# Tuning a nanobody against a BlaI/MecI/CopY family regulator

The starting design is a nanobody (VHH) modelled against a BlaI/MecI/CopY family transcriptional regulator from Iamiaceae. Every structure and outcome here is a model's prediction, plausible but untested by experiment.

Target: MAERRPTGTLERAVLECVWAAPDGATPGDVRAALGEDLAYTTVMTILRRLWQKDLLTREKRGRAHLYRAKVSEAEFAASGMHRALSTATDGPAALSRFVGGLSEEDERALRQILEELDG

Starting binder: QVKLEESGGGLVQAGRSLRLSCAASEHTDGYASIGWFRQAPGKERESVAVIFLYIPKISYADSVKGRFTISRDNAKKTLYLQMNSLKPEDTAVYYCAAFSEEDIFSDSWGQGTQVTVSS

Here is the predicted structure of the unmutated complex.
Amino acid sequence: MAERRPTGTLERAVLECVWAAPDGATPGDVRAALGEDLAYTTVMTILRRLWQKDLLTREKRGRAHLYRAKVSEAEFAASGMHRALSTATDGPAALSRFVGGLSEEDERALRQILEELDG
Amino acid sequence: QVKLEESGGGLVQAGRSLRLSCAASEHTDGYASIGWFRQAPGKERESVAVIFLYIPKISYADSVKGRFTISRDNAKKTLYLQMNSLKPEDTAVYYCAAFSEEDIFSDSWGQGTQVTVSS
Repeated sequence: MAERRPTGTLERAVLECVWAAPDGATPGDVRAALGEDLAYTTVMTILRRLWQKDLLTREKRGRAHLYRAKVSEAEFAASGMHRALSTATDGPAALSRFVGGLSEEDERALRQILEELDG
Repeated sequence: QVKLEESGGGLVQAGRSLRLSCAASEHTDGYASIGWFRQAPGKERESVAVIFLYIPKISYADSVKGRFTISRDNAKKTLYLQMNSLKPEDTAVYYCAAFSEEDIFSDSWGQGTQVTVSS
């Protein structure tokens, strides 16, 4: 059923599994969610790397570790947005394009956030 | 990739302080996080203190909280770890590392500096 994922997208998929599990996820839980054609050791290696990058916490649970997100999905998304702006050659142009592409819902949210910062 | 070089390690008595420095060959603005990690003999490498560059978050290991302080000097391209009230349990090789969000397999690590705390 599940096809092989491109390199890099598997790490993101593993992270998303942990974000979806507020009580934590073991390598077995992640494997069950993503497809059991994945090797258990592959999932375990990715979880360890995410933990080493301080994106996850872990605790022993029997013979495996239980992983929890240390950085929320919203924090991770915001981090990427800030980094993209800070590394753009023309930051103001990049920001203008980003704002111009917002949905009505996101534009409204942005206006409210900016208003709160003024106050 | 940025090159990272640690300094400031050595032999120190318990209760004393050390300050580690990590010189970066270029600005780390393109990275998602930068931090200090340590590996004691026979143990896995663990995070000690991490600055998430685009999130208002600094993370410390529970074992060092209140004793260690991470800081940056962007003008000098240098990361610091102030280690106060050192304990023999803090004995380890300390590494500086910078992590990319886009390619979580693409990490930059220093060579490490030994810290030995005698009782």

Numbering runs sequentially along each chain, with no antibody scheme. The binder's CDR2 lies along the target helix bearing Glu75, Ser79, His82, Arg83 and Ser86, and also meets the target's loop residues Asp54, Lys70 and Val71. CDR3 reaches target Glu11, Arg49, Lys53, Phe76 and Arg83, while framework Glu44 forms a salt bridge with target Arg58.

All mutations are in the binder. Each mutant is made from, and compared with, the reference: the best design so far.

## p.Ile55Leu

Is the binder worse than the reference after p.Ile55Leu?

Prediction: No, it binds better, and becomes the reference. In CDR2, leucine packs against target Glu75 and Ser79 just as isoleucine does, while binder Lys57 loses a hydrogen bond. The contacts do not explain the gain.

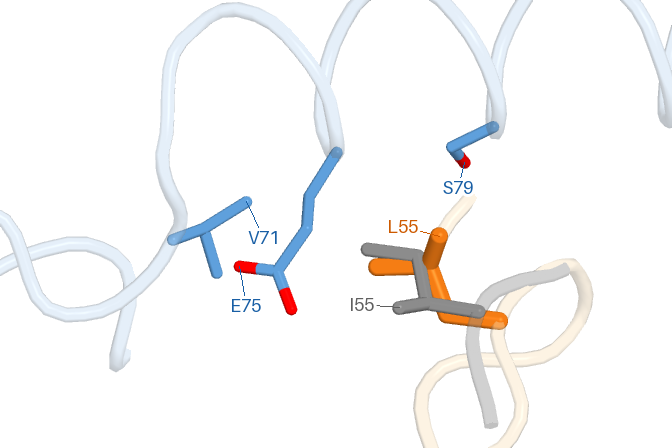
p.Ile55Leu with target Val71, Glu75 and Ser79; close-ups show old side chains in gray, new in orange and target residues in blue. The close-ups each come from a single predicted structure, whose polar contacts are dashed; a bond that most other predictions lack is treated as absent in the text.

## p.Glu101Trp + p.Asp103Pro

Can I order p.Glu101Trp + p.Asp103Pro without worrying about losing binding?

Prediction: Yes, binding should improve, and both mutations carry forward. In CDR3, Glu101 touches target Phe76, hydrogen-bonds to Ser79 and pairs with Arg83. Tryptophan trades those polar bonds for packing across target Leu55, Val71, Phe76 and Ser79, a largely nonpolar patch that plausibly suits a broad ring. Position 103 goes from marginal contact to none that lasts, though proline could contribute by stiffening the loop.

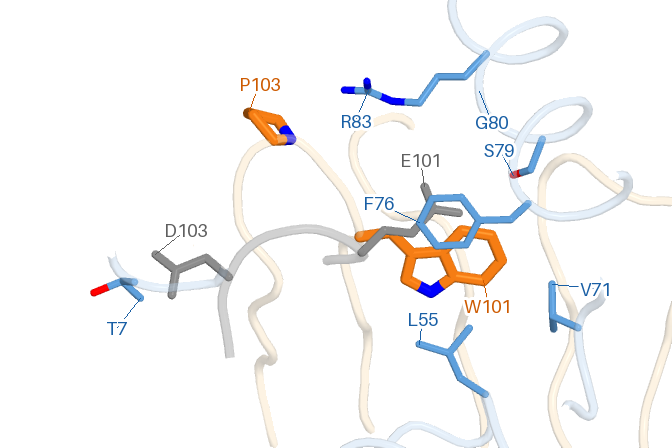
p.Glu101Trp and p.Asp103Pro with target Leu55, Val71, Phe76, Ser79 and Arg83.

## p.Ala32Asp + p.Ile34Val + p.Phe52Lys

Might you tell me whether p.Ala32Asp + p.Ile34Val + p.Phe52Lys makes a weaker binder?

Prediction: Not weaker; stronger, in fact, and this becomes the reference. In CDR1, Ala32 only grazes the target, whereas aspartate forms a salt bridge with target Arg83. In CDR2, lysine keeps phenylalanine's packing on target Val71 and adds a salt bridge and backbone hydrogen bond to Asp54, despite the like-charged Lys70 nearby. Position 34 has no steady contact either way. Charge pairing may explain the gain, but no mutation is isolated.

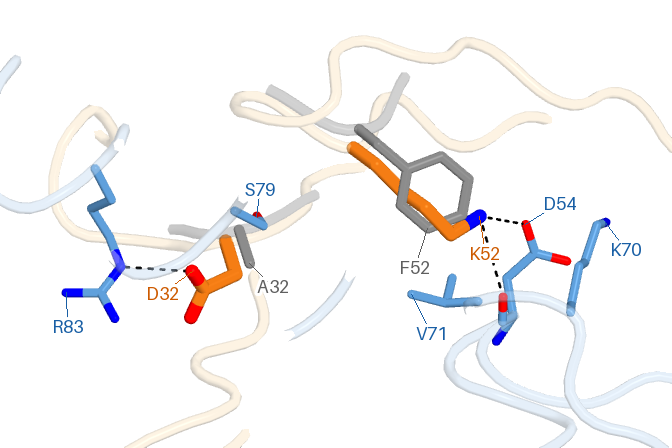
p.Phe52Lys and p.Ala32Asp with target Asp54, Lys70, Val71 and Arg83.

## p.Lys52Tyr + p.Phe99Gln + p.Ser106Gly

Would binding be better or worse after p.Lys52Tyr + p.Phe99Gln + p.Ser106Gly?

Prediction: Neither, it should be similar, so the reference stays. Tyr52 replaces the salt bridge to target Asp54 with a hydrogen bond and still touches Val71, suggesting that charge is optional here. In CDR3, Gln99 keeps the packing on target Lys53 and bonds to Gln52's backbone, while position 106 loses only a faint contact.

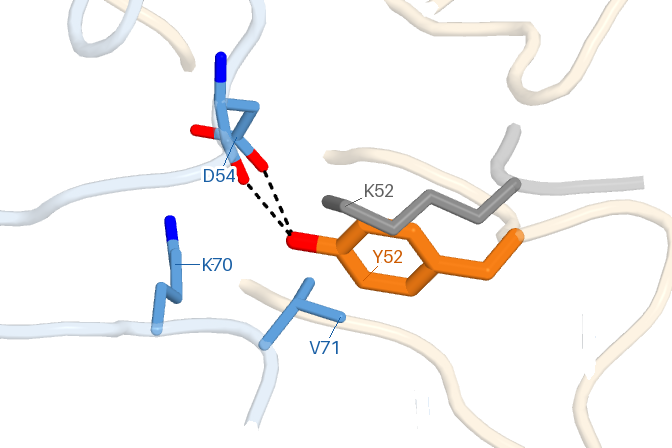
p.Lys52Tyr with target Asp54, Lys70 and Val71.

## p.Asp29Tyr + p.Ser59Lys + p.Phe105Leu

Does p.Asp29Tyr + p.Ser59Lys + p.Phe105Leu strengthen the binder's hold?

Prediction: No, binding gets much weaker, and the mutant is dropped. In CDR3, Phe105 packs against target Glu11, Arg12, Leu50, Leu55 and Phe76, while leucine only brushes Lys53. In CDR2, Lys59 puts a positive charge near target Lys70, which serine merely skims. CDR1 position 29 stays peripheral. Lost packing or repulsion could be responsible.

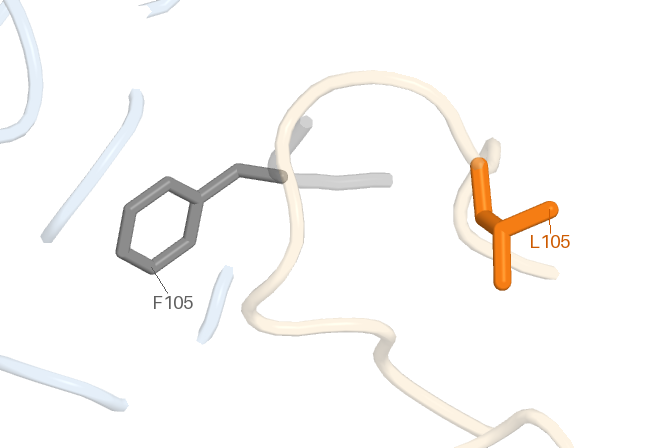
p.Phe105Leu, with the old binder overlaid on the new pose and no target residue near enough to draw.

## p.Ser59Leu + p.Phe99Tyr

Is this a worse binder than the reference after p.Ser59Leu + p.Phe99Tyr?

Prediction: Yes, it binds far worse, and neither mutation is kept. Leu59 now packs on target Lys70, and Tyr99 adds a hydrogen bond to target Lys53's backbone. However, binder Lys52 and Leu55 both lose target Val71. Extra bulk may unsettle CDR2, so new contacts need not mean a better fit.

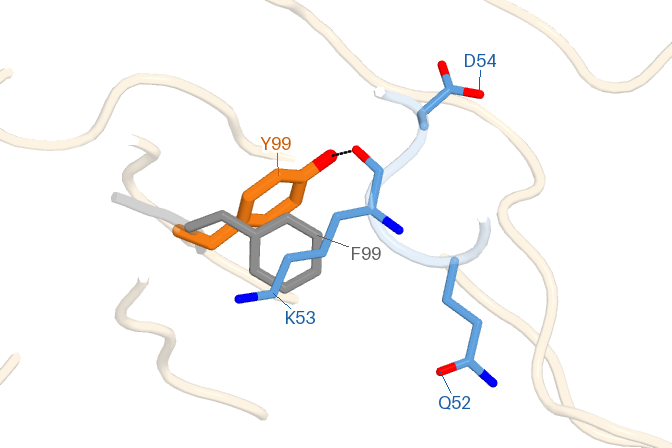
p.Phe99Tyr with target Gln52, Lys53 and Asp54.

## p.Asp32Asn + p.Tyr54Trp

Is p.Asp32Asn + p.Tyr54Trp safe to order without losing binding?

Prediction: No, binding likely drops, so the reference stands. Neutral Asn32 gives up the salt bridge to target Arg83 and hydrogen-bonds to Ser79 instead. In CDR2, Trp54 covers the same target residues as tyrosine (Ser79, His82, Arg83 and Ser86), but neighboring binder Leu55 loses packing. Either the missing charge or the larger ring could be at fault.

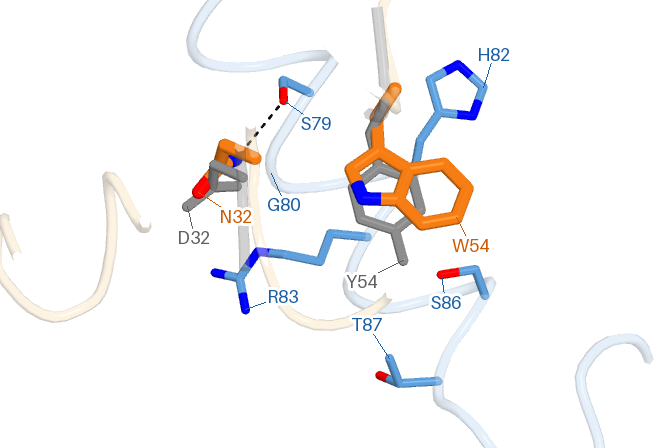
p.Tyr54Trp and p.Asp32Asn with target Ser79, His82, Arg83 and Ser86.

## p.Tyr31Glu + p.Lys52Arg

I wonder, does p.Tyr31Glu + p.Lys52Arg weaken the binder?

Prediction: Yes, greatly, and the pair is discarded. CDR1 position 31 hardly reaches target Arg83 before or after. Arg52 keeps lysine's bonds to target Asp54 but no longer packs against it, and binder Leu55 loses target Val71. These small changes do not account for so large a drop.

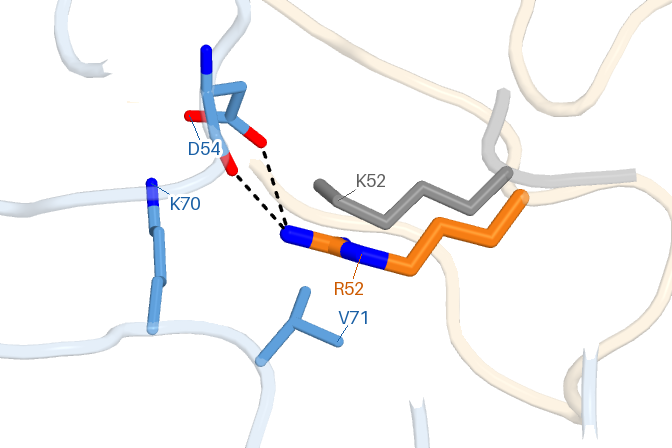
p.Lys52Arg with target Asp54, Lys70 and Val71.

## p.Phe105Asn

Would the binder do better or worse with p.Phe105Asn?

Prediction: Neither, binding should be similar, and the reference is unchanged. Asparagine loses all of phenylalanine's packing, while the backbone of binder Ser100 gains a hydrogen bond to target Lys53. The ring appears dispensable, which weakens lost packing as an explanation for the earlier p.Phe105Leu mutant.

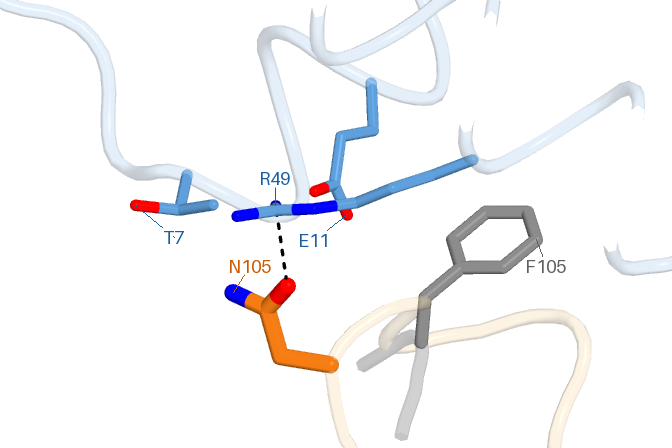
p.Phe105Asn with target Thr7, Glu11 and Arg49, the old binder overlaid on the new pose.

## p.Val50Tyr + p.Tyr54Gly

Does p.Val50Tyr + p.Tyr54Gly tighten the grip on the target?

Prediction: No, binding gets far weaker, and neither carries forward. CDR2 position 50 packs on target Asp54 with either side chain. Gly54 swaps tyrosine's broad contact with the target helix for a backbone hydrogen bond to His82, and binder Leu55 loses packing too. Uncovering the helix is a likely cost, though bulk at 50 may contribute.

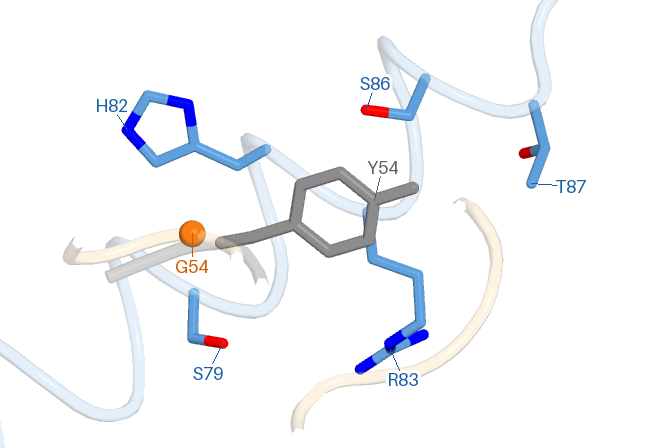
p.Tyr54Gly with target Ser79, His82, Arg83 and Ser86.

## p.Gly30Arg + p.Leu55Phe + p.Phe105Leu

Does p.Gly30Arg + p.Leu55Phe + p.Phe105Leu leave a worse binder than the reference?

Prediction: Yes, it binds much worse and is set aside. Of leucine's target partners Val71, Glu75 and Ser79, Phe55 keeps only Glu75, and binder Lys52 loses contacts with target Asp54. CDR1 position 30 still only skims target Arg83 and Thr87, and Leu105 again sheds the ring's packing. Since position 105 tolerates asparagine, a poor fit at 55 is a reasonable suspect.

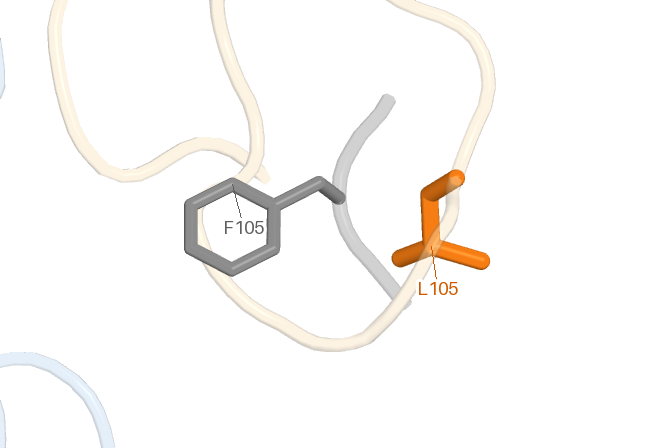
p.Phe105Leu, with the old binder overlaid on the new pose and no target residue within drawing range.

## p.Asp29His + p.Ser59Tyr + p.Trp101Ile

Can I order p.Asp29His + p.Ser59Tyr + p.Trp101Ile and expect to keep binding?

Prediction: No, binding likely drops sharply, so the reference remains. Ile101 retains target Leu55 and Phe76 but misses tryptophan's contact with Val71. Tyr59 packs on target Lys70, His29 has no steady contact, and the pose shifts. Less bulk at 101 and more at 59 are both plausible causes.

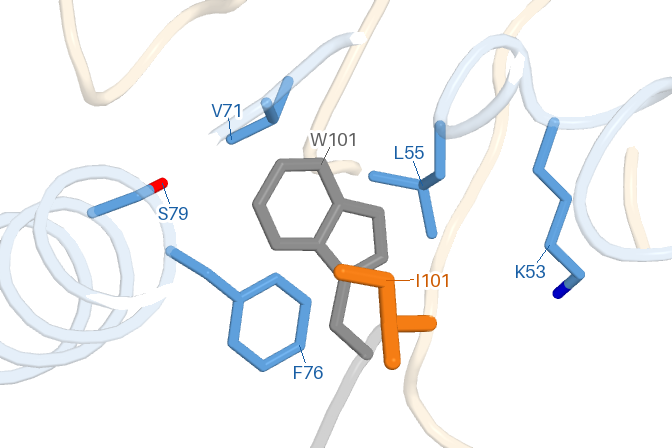
p.Trp101Ile with target Leu55, Val71 and Phe76.

## p.Leu55Met

Could you tell me whether p.Leu55Met makes a weaker binder?

Prediction: Yes, a weaker binder, so leucine stays. Methionine touches the same target Val71, Glu75 and Ser79, but binder Trp101 loses Val71. With isoleucine also trailing leucine, this site seems to select for shape beyond simple hydrophobicity.

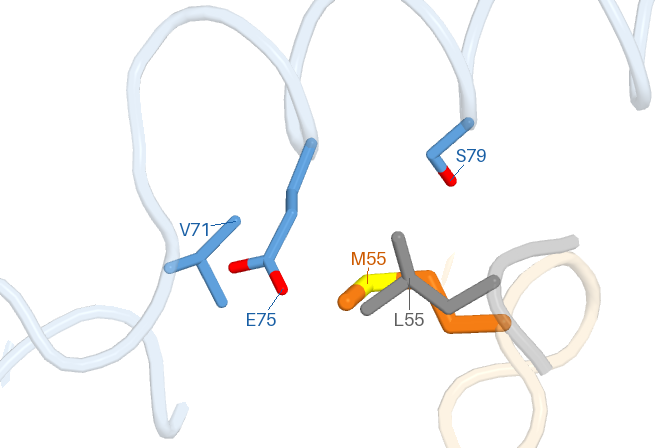
p.Leu55Met with target Val71, Glu75 and Ser79.

## p.Asp32Leu + p.Ser106Val

Is binding better or worse after p.Asp32Leu + p.Ser106Val?

Prediction: Much worse, apparently, and the mutant is dropped. Leu32 cannot pair with target Arg83 and packs instead on target Lys53 and Leu55 as the pose shifts. Val106 loses serine's faint contact with target Lys53. Together with the Asn32 mutant, this suggests that the acid at 32 matters, although neither isolates it.

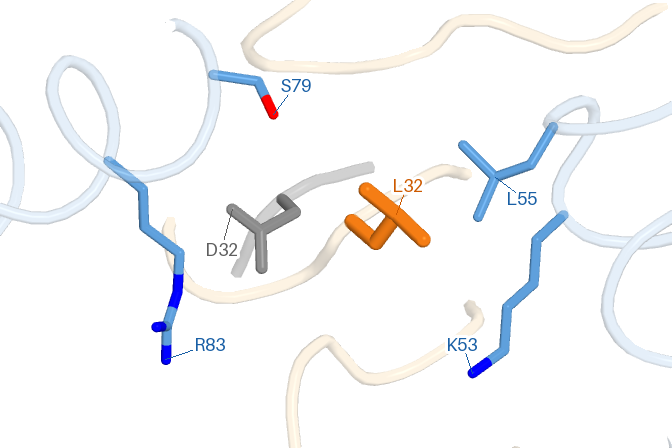
p.Asp32Leu with target Lys53, Leu55, Ser79 and Arg83.

## p.Ser33Thr + p.Ser100Gly

Does p.Ser33Thr + p.Ser100Gly strengthen the hold on the target?

Prediction: Yes, it strengthens binding, giving a new reference. Neither serine has a steady target contact. Now Thr33 in CDR1 packs on target Lys53 and hydrogen-bonds to its backbone, while the backbone of Gly100 in CDR3 bonds to the same lysine. Binder Trp101 also gains packing there. An added methyl and a more flexible backbone may together seat both loops around this residue.

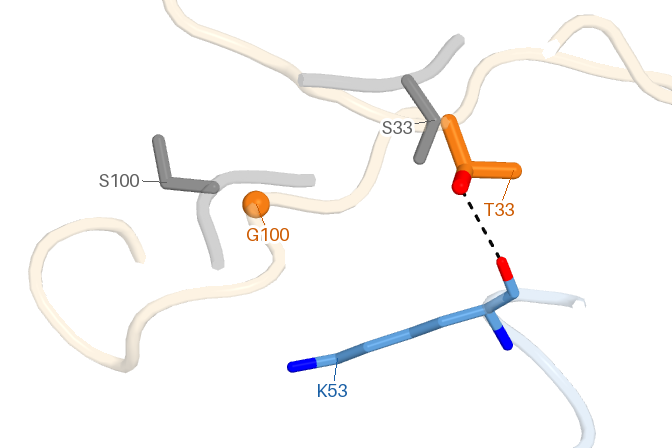
p.Ser33Thr and p.Ser100Gly with target Lys53.

## p.Val50Lys + p.Ser59Arg

Is the binder worse than the reference with p.Val50Lys + p.Ser59Arg?

Prediction: Yes, it binds far worse and is not kept. In the reference, Val50 packs on target Asp54, and Ser59 hydrogen-bonds to target Asp54 and Lys70. The mutant cannot be placed reliably, so its contacts are unknown. Two long, positive side chains might crowd this spot or repel target Lys70.

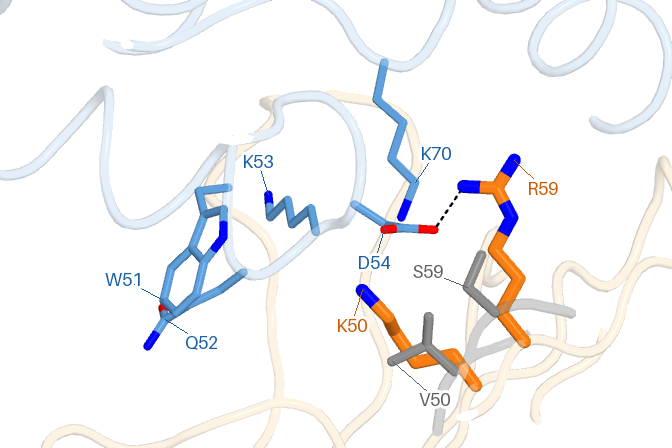
p.Ser59Arg and p.Val50Lys with target Lys53, Asp54 and Lys70.

## p.Phe99Leu

Can I order p.Phe99Leu without fear of losing binding?

Prediction: Yes, binding should hold steady, though the reference keeps phenylalanine. Both side chains pack on target Gln52 and Lys53, so an aromatic ring seems unnecessary here.

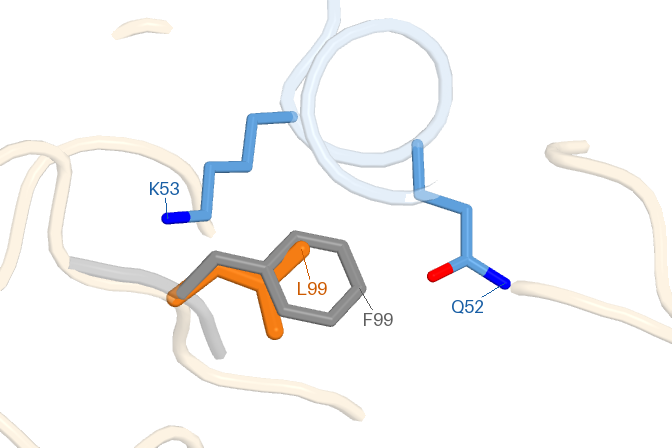
p.Phe99Leu with target Gln52 and Lys53.

## p.Thr28Ile + p.Phe99Leu

I was wondering, does p.Thr28Ile + p.Phe99Leu make the binder weaker?

Prediction: Not weaker, just equivalent, and the reference stays. Leu99 again preserves the packing on target Gln52 and Lys53. CDR1 position 28 has no steady contact as either residue, which probably explains its tolerance.

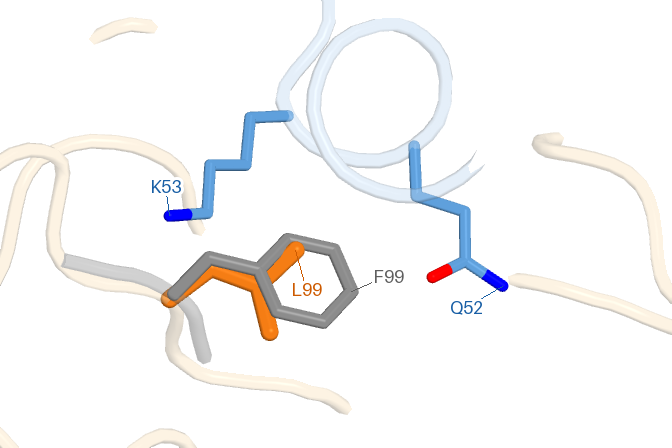
p.Phe99Leu with target Gln52 and Lys53.

## p.Thr33Ala + p.Trp101Gly + p.Glu102Asp

Would binding be better or worse with p.Thr33Ala + p.Trp101Gly + p.Glu102Asp?

Prediction: Far worse, apparently, and none is kept. Gly101 forfeits tryptophan's packing on target Lys53, Leu55, Val71, Phe76 and Ser79. Ala33 still touches target Lys53 but loses the hydrogen bond, and Asp102 loses glutamate's slight contact with target Phe76. The pose shifts, bringing binder Asp32 to target Lys53. Removing the tryptophan is the likeliest cause, though it is not isolated.

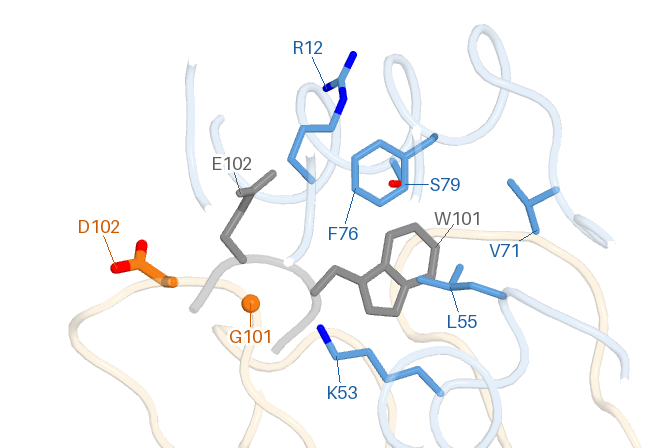
p.Trp101Gly and p.Glu102Asp with target Lys53, Leu55, Val71, Phe76 and Ser79.

## The final design

The best design overall carries p.Ala32Asp + p.Ser33Thr + p.Ile34Val + p.Phe52Lys + p.Ile55Leu + p.Ser100Gly + p.Glu101Trp + p.Asp103Pro. It is predicted to bind far better than the start, with a confidently modelled interface.

Final binder: QVKLEESGGGLVQAGRSLRLSCAASEHTDGYDTVGWFRQAPGKERESVAVIKLYLPKISYADSVKGRFTISRDNAKKTLYLQMNSLKPEDTAVYYCAAFGWEPIFSDSWGQGTQVTVSS

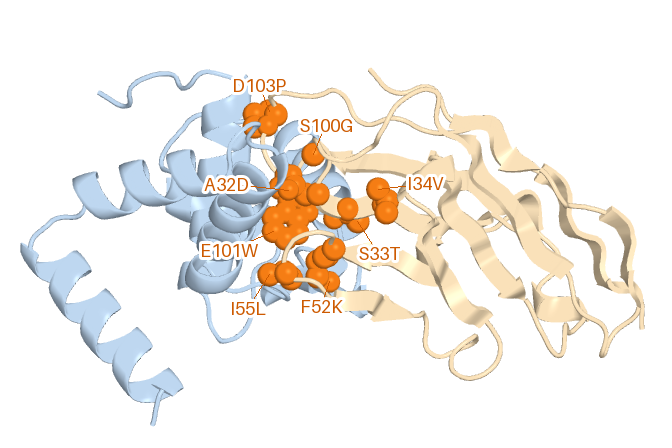
The final complex, with the target pale blue, the binder pale orange and side chains that differ from the start as orange spheres.

## What this target wants

The predictions favor a large aromatic at binder position 101, covering target Leu55, Val71 and Phe76, with tyrosine at 54 and leucine at 55 along the target helix. Around this core, they favor Asp32 opposite target Arg83, Thr33 and Gly100 together at target Lys53, and lysine (or possibly tyrosine) at 52 bonding to target Asp54. Binder positions 28, 99 and 105 tolerate at least some substitutions.

The predictions argue against shrinking binder residues 54 or 101, removing the charge at 32, replacing leucine at 55, or enlarging Val50 and Ser59 beside target Asp54 and Lys70. Most of these lessons come from combined mutations, so only the preference at 55 rests on single-mutation gains and losses.